Side-chain recognition between a nanobody and an antibiotic biosynthesis monooxygenase

The target, an antibiotic biosynthesis monooxygenase from Actinomycetes: MYARVSTYEGSAEDYDRGLEKMKSDIVPQVNDMPGCKGILSMVDRSSGRSLSITLWDSEDAMASTREHANRVRSDAAASTGATITNVAEYEVGVAELS

The starting binder, a nanobody: QVQLQESGGGLVQAGGSLRLSCAVSGSVFSIDKVDWYRQAPGKQRELVASLFRSGSTDYADSVKGRFTITRDNAKNTVYLQMNSLKPEDTAVYYCHALVLLTPGGRSYPSYWGQGTQVTVSS

Folding the sequences together gives this model.
């Protein structure tokens, strides 16, 4: 399992304002990409820094979606006034939700 | 140490043209994506144009057919050709890039230019 992690700077207010659009527009687009296994979105309310994590069942699925993900990410950041600061790719050692 | 430097902004009459330049300098292995954003006073920043590593492009509906993003690989510079300019195009234009610093790297840090003012008079 593989992950793409996107980091944003902004405000907690901007993050909250974007949540409904994220659920209605962004999440369905990402979930429809081949090999997608999930998405996490999280915010540090004291700093306004946020993370988006997308999960992929293979390295190839993650790589093949990179260009589409770049497009979606830029649109989301622009609409909320958030600034993209980094994108990084990882192999997942453990993924467990209980 | 990656830096983005914009140039080519200024005052132009409606219907005129400008070409913005974004020079990428520093230790960069490759550029994954370059964007142009703009922000008018009192407005949110909006994505105007994108150029991807594959060479594909994408444009905001408000600029399609009027703006063209291109790259000169020899100069490591990205251009935004803006034609048929309207007063509504008045904004500060920002260059943004996701870059790969080293071969085989898995991190694509983001860099921003400081912006260049474009003013379109009627």
């Amino acid at each position: 399992m593989y992950a793409r992690v996107s980091t944003y700077e902004g405000s907690a207010e901007d993050y909250d304002r974007g949540l409904e659009k994220m659920k209605s527009d962004i999440v369905p687009q990402v979930n429809d990409m081949p090999g997608c296994k999930g998405i996490l979105s999280m915010v540090d309310r004291s700093s306004g820094r946020s993370l988006s994590i997308t999960l992929w069942d293979s390295e190839d699925a993650m790589a093949s979606t990179r260009e589409h993900a770049n497009r979606v990410r830029s649109d989301a950041a622009a609409s909320t006034g958030a600034t993209i600061t980094n994108v990084a790719e990882y192999e997942v050692g453990v993924a467990e939700l209980s | 140490q990656v830096q983005l430097q914009e140039s080519g902004g200024g005052l132009v009459q409606a219907g005129g043209s400008l070409r913005l330049s974004c020079a990428v300098s520093g230790s960069v292995f490759s550029i994954d994506k370059v964007d142009w954003y703009r922000q008018a006073p009192g407005k949110q920043r909006e994505l105007v144009a994108s150029l991807f590593r594959s060479g594909s492009t994408d444009y905001a509906d408000s600029v399609k057919g009027r703006f063209t993003i291109t790259r000169d690989n020899a100069k490591n510079t990205v251009y935004l050709q803006m034609n048929s300019l309207k007063p509504e195009d008045t904004a500060v234009y920002y260059c943004h890039a996701l870059v790969l610093l080293t071969p085989g790297g898995r991190s694509y840090p983001s860099y921003w230019g400081q912006g260049t003012q474009v003013t379109v008079s009627s």

The site combines a helical surface of the target, including E59, R66, E67, N70, R71 and S74, with a strand running from T83 to E89. The binder's CDR1 and CDR2 loops face the helical part, while CDR3 lies along the strand and pairs with its backbone. Residues are numbered sequentially along each chain, not by an antibody scheme.

All structures and binding effects here come from calculation rather than experiment. Each variant carries one mutation in the binder and is compared with the current lead, initially the starting sequence.

(1) Swap in D32→K and the binder is predicted to end up much weaker. In CDR1, D32 hydrogen-bonds to target N70, whereas the lysine variant has no reliable placement. A long, positive side chain may be unwelcome so near target R66.

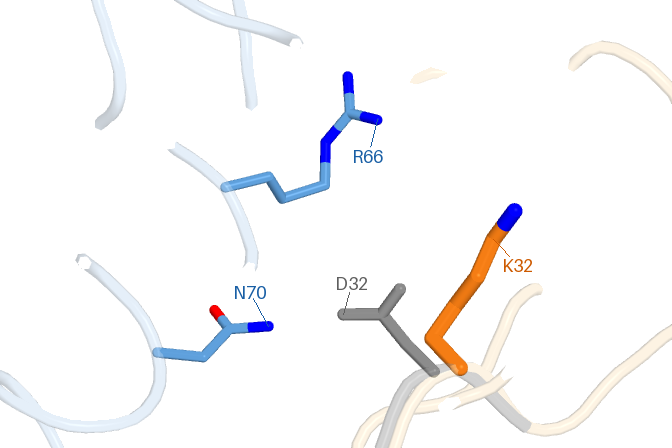
D32→K near target R66 and N70, with the old side chain in gray, the new one in orange and target residues in blue. Here and below, any dashes link polar atoms that lie close in one sampled model; the discussion ignores those that don't recur across predictions.

(2) Y108→N, applied to this binder, yields a far looser predicted complex. This CDR3 tyrosine rests against target R66 and V87 and pairs with the V87 backbone. Asparagine gives no dependable model, probably because a small amide cannot cover the same surface.

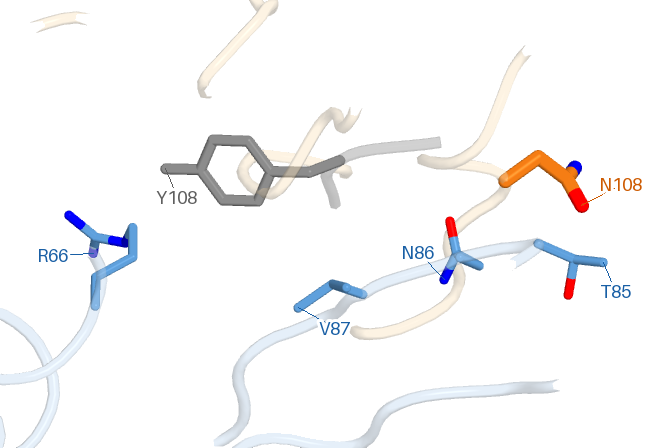
Y108→N, laid onto the earlier pose, with target R66, T85, N86 and V87.

(3) Once R106→Q is made, the modelled interaction is undermined. R106 in CDR3 forms a salt bridge with target E59 and a backbone hydrogen bond with E89. The glutamine variant's position is uncertain, but removing a positive charge beside these acids is a plausible cost.

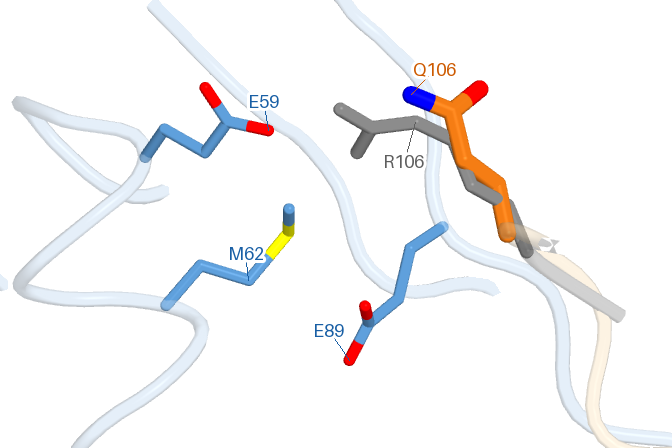
R106→Q with target E59, M62 and E89.

(4) If F52→W is applied, binding is expected to fall sharply. F52 in CDR2 lies against target E67, N70 and R71. Tryptophan leaves the docking unresolved, suggesting that the larger ring fits poorly against this helix.

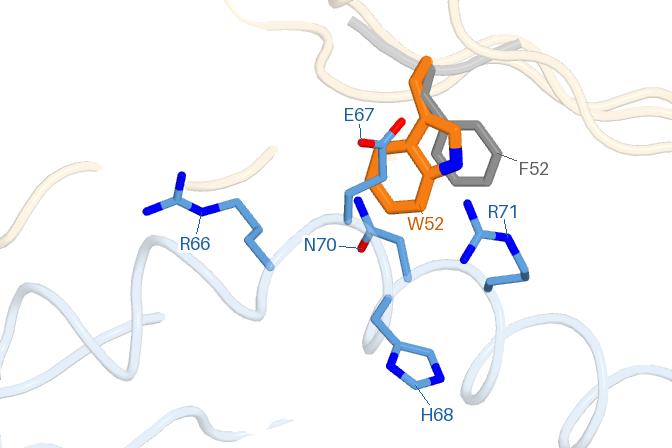
F52→W, laid onto the earlier pose, with target R66, E67, H68, N70 and R71.

(5) Swap in L98→M and the predicted binding is weaker. L98 in CDR3 makes a nonpolar contact with target V87, and the methionine variant cannot be placed with confidence. A branched side chain may suit this spot better than a flexible, linear one.

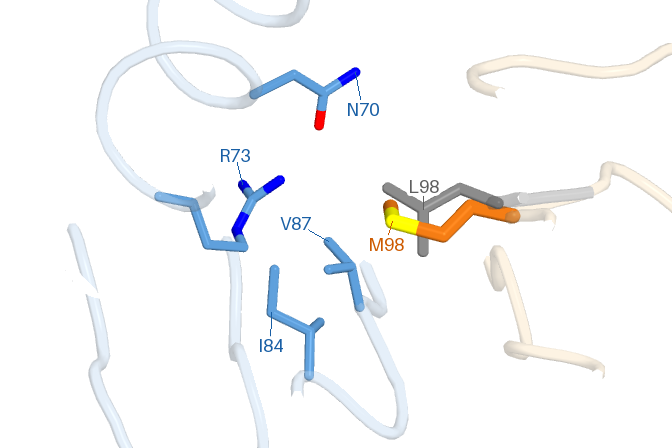
L98→M with target N70, R73, I84 and V87.

(6) F52→K yields a much looser binder in the calculation, with no trustworthy arrangement on the target. Lysine could in principle pair with target E67, but it gives up the flat ring and brings positive charge near R71. Together with tryptophan, it suggests that both shape and chemistry matter here.

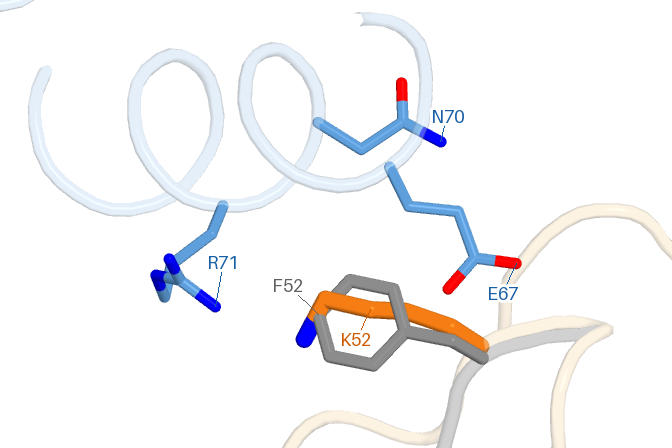
F52→K with target E67, N70 and R71.

(7) Once S107→P is made, the predicted interaction is badly undermined. S107 in CDR3 hydrogen-bonds to target N86, between binder residues that pair with the strand. Proline, which gives no settled complex, cannot make that side-chain bond and may also distort the neighbouring backbone.

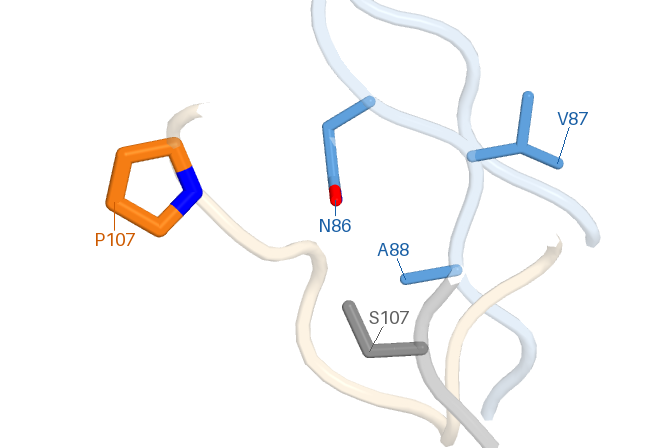
S107→P, laid onto the earlier pose, with target N86, V87 and A88.

(8) If Y108→D is applied, computed binding drops steeply, and the binder's position becomes uncertain. An acid might seem a natural partner for target R66, but charge apparently cannot replace a ring lying across R66 and V87.

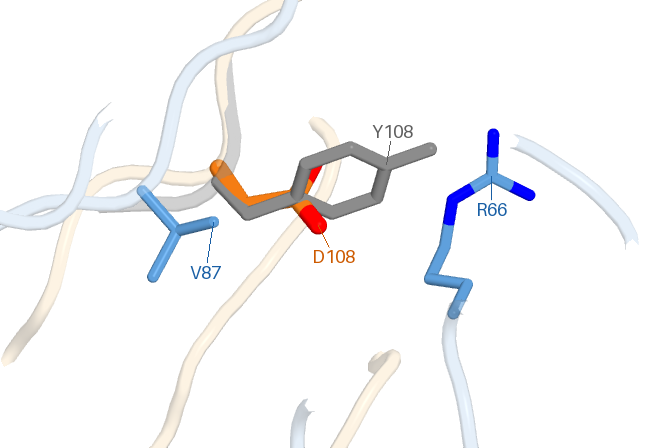
Y108→D with target R66 and V87.

(9) Swap in Y108→W and the binder is predicted to end up far stronger. Tryptophan keeps the contacts with target R66 and V87, including the backbone bond, and also reaches E89. Its broader ring plausibly covers more of the nonpolar stems of the charged residues. Elsewhere, binder K33 and F52 settle against target S74 and binder L47 moves from S74 to A78, while D32 loses a hydrogen bond to target N70 and F52 leaves E67. This variant becomes the current lead.

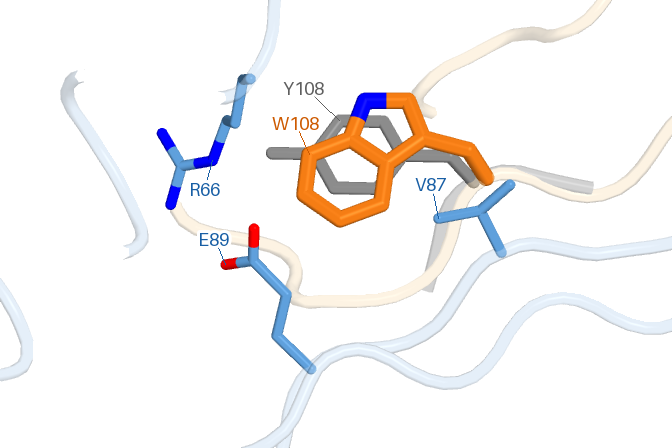
Y108→W with target R66, V87 and E89.

(10) S107→G, applied to the new lead, yields a much looser predicted binder with no well-defined placement. Glycine removes the hydroxyl that bonds to target N86 and makes the backbone more flexible. Since rigid proline also fares poorly, the missing side-chain contact may be the common cause.

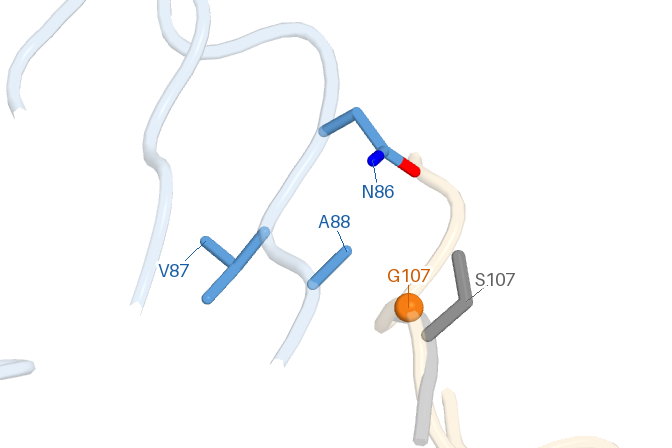
S107→G, laid onto the earlier pose, with target N86, V87 and A88.

(11) Once W108→S is made, the modelled interaction is severely weakened and no convincing complex emerges. Serine is presumably too small to span target R66, V87 and E89, echoing the results with asparagine and aspartate.

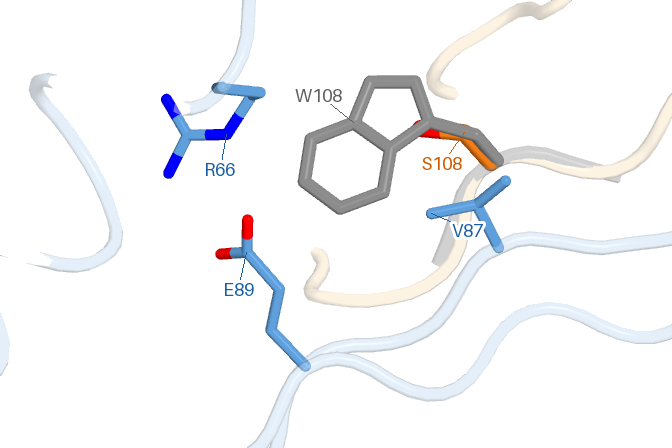
W108→S with target R66, V87 and E89.

(12) If H96→R is applied, binding is expected to go down. At the base of CDR3, arginine retains histidine's hydrogen bond to the backbone of target I84 and adds packing against that residue. However, binder L98 shifts from target I84 to V87, and binder S110 loses a hydrogen bond to the T85 backbone. The longer side chain may disturb its neighbours more than it helps.

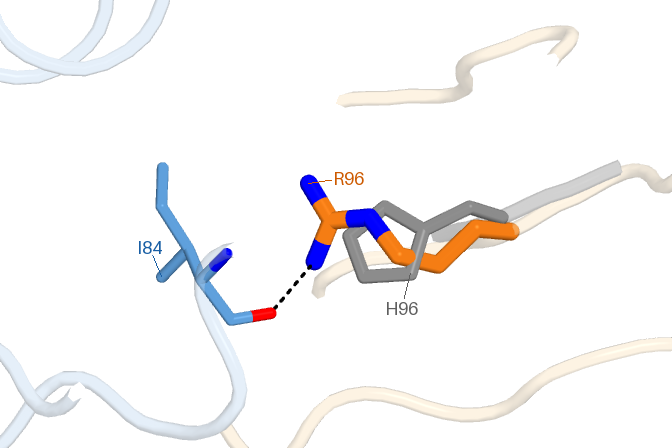
H96→R with target I84.

(13) Swap in T57→W and the predicted binder is much weaker. T57 in CDR2 only grazes target R71. Tryptophan finds no lasting contact, and the binder adopts a different pose. The local contacts do not explain so large an effect.

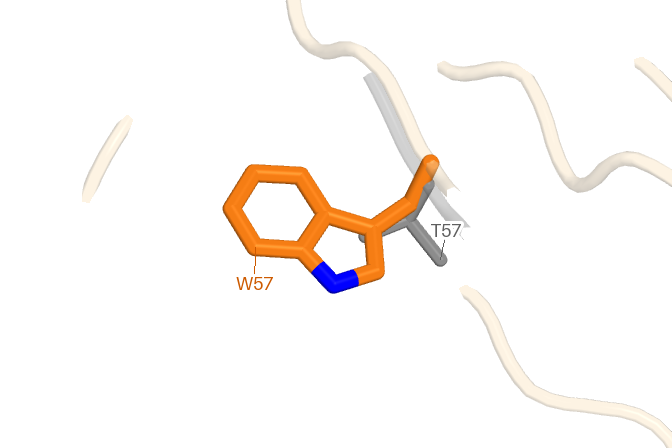
T57→W, with the old binder laid onto the new pose and no target residue close enough to draw.

(14) S107→E yields a tighter binder in the model. Glutamate keeps the hydrogen bond to target N86, and its longer side chain also lies against N86 and A88. That added packing seems to outweigh the loss of a backbone hydrogen bond from binder S54 to target E67. The current lead now carries W108 and E107.

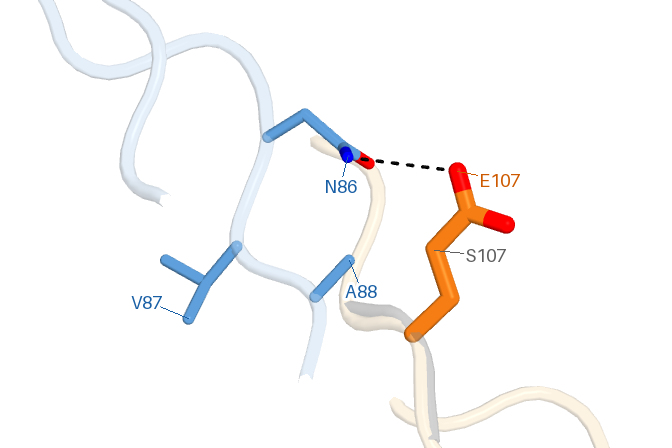
S107→E with target N86, V87 and A88.

(15) Once W108→Y is made, restoring the original residue, the predicted interaction is greatly undermined. Tyrosine hydrogen-bonds to target R66 and keeps both contacts with V87, but lacks tryptophan's packing on R66 and E89. Binder D58 gains a salt bridge with target R71, while binder K33 stops packing against S74. The new polar contacts appear to be a poor exchange for the lost surface.

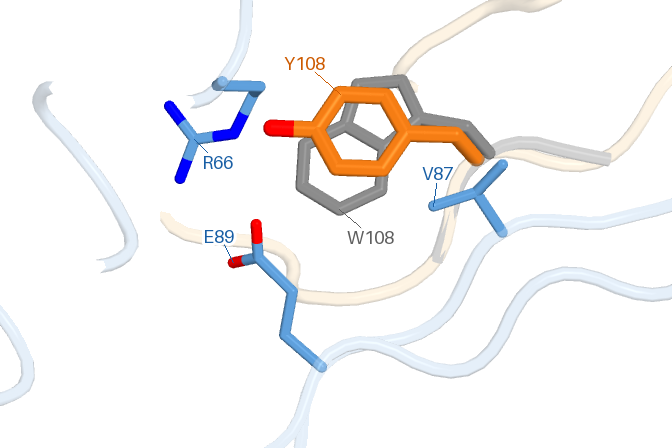
W108→Y with target R66, V87 and E89.

(16) If R53→Q is applied, computed binding stays about flat. Both side chains at this CDR2 position merely brush target E67, so the charge seems to matter little. Framework residue Y37 loses its contact with target T83 at no evident cost, and the current lead keeps R53.

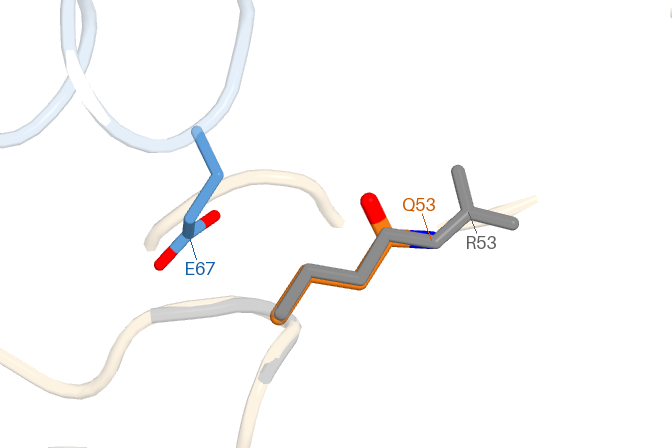
R53→Q with target E67.

(17) Swap in W108→F and the binder is predicted to end up far weaker. Phenylalanine preserves the contacts with target R66 and V87 but falls short of E89. Binder L47 regains target S74, and F52 and S54 regain E67, while binder D32, K33 and Y37 lose contacts with target N70, S74 and T83, respectively. An aromatic ring alone seems insufficient, since only tryptophan also reaches E89.

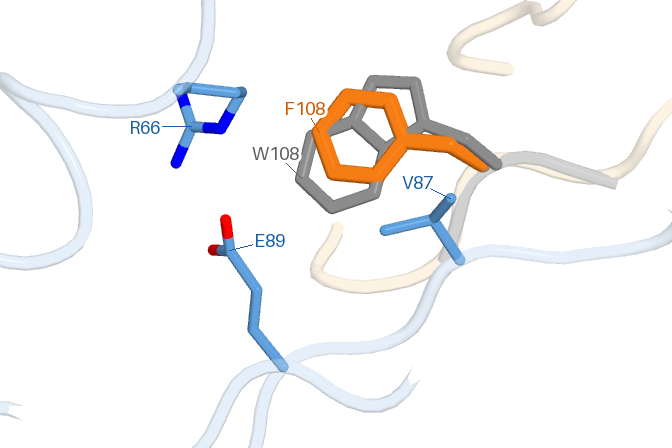
W108→F with target R66, V87 and E89.

(18) T57→S yields a binder predicted to be roughly equivalent to the current lead, which keeps its threonine. The faint touch on target R71 disappears, as does the contact of binder Y37 with target T83. Position 57 apparently contributes little directly and tolerates a smaller residue, though not bulky tryptophan.

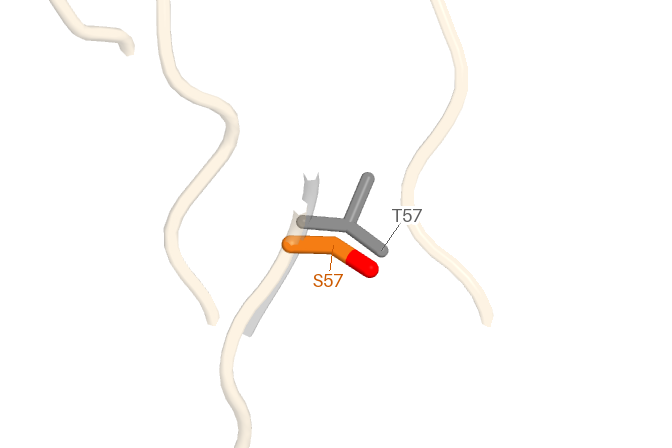
T57→S, with no target residue close enough to draw.

(19) Once S110→A is made, the modelled interaction is strengthened. In CDR3, alanine gives up serine's side-chain hydrogen bonds to the backbone of target I84 and T85, yet keeps the backbone pairing and packing with T85. Binder H96 now rests against target I84, while binder L98 leaves it. A methyl group may sit more comfortably here than a hydroxyl, although the contacts alone do not settle why. The mutation is kept.

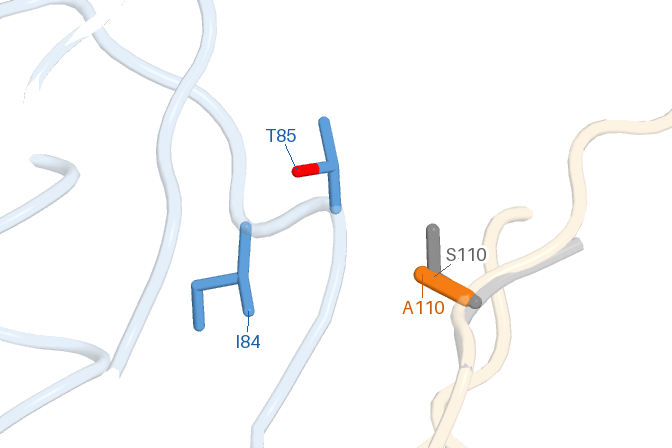
S110→A with target I84 and T85.

The best design combines Y108→W, S107→E and S110→A. It is predicted to bind far better than the starting nanobody, with a confidently modelled interface.

Its sequence: QVQLQESGGGLVQAGGSLRLSCAVSGSVFSIDKVDWYRQAPGKQRELVASLFRSGSTDYADSVKGRFTITRDNAKNTVYLQMNSLKPEDTAVYYCHALVLLTPGGREWPAYWGQGTQVTVSS

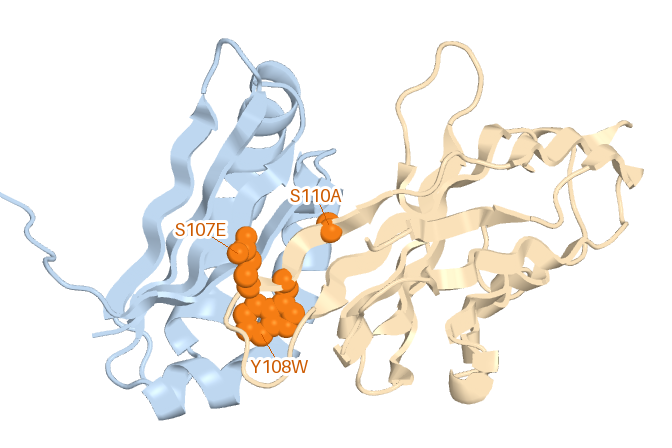
The whole final complex, with the target in pale blue, the binder in pale orange and the side chains that differ from the start as orange spheres.

For this target, the predictions favor a CDR3 that pairs with the strand through backbone bonds, from binder positions 106, 108 and 110 to target E89, V87 and T85. Position 108 does best with tryptophan, spanning target R66, V87 and E89. Position 106 favors arginine, which bridges to target E59 and E89 in the final model. Position 107 favors glutamate, bonding to target N86 and lying against A88, and position 110 prefers alanine to serine. Beside the strand, binder H96 and L98 are worth keeping for target I84 and V87. On the helix, the models favor phenylalanine at 52, against target N70, R71 and S74, and aspartate over lysine at 32.

The predictions argue against smaller rings or small polar residues at binder position 108, glycine or proline at 107, glutamine at 106, methionine at 98, arginine at 96, tryptophan or lysine at 52, and tryptophan at 57. Glutamine at 53 and serine at 57 are tolerated without predicted gain.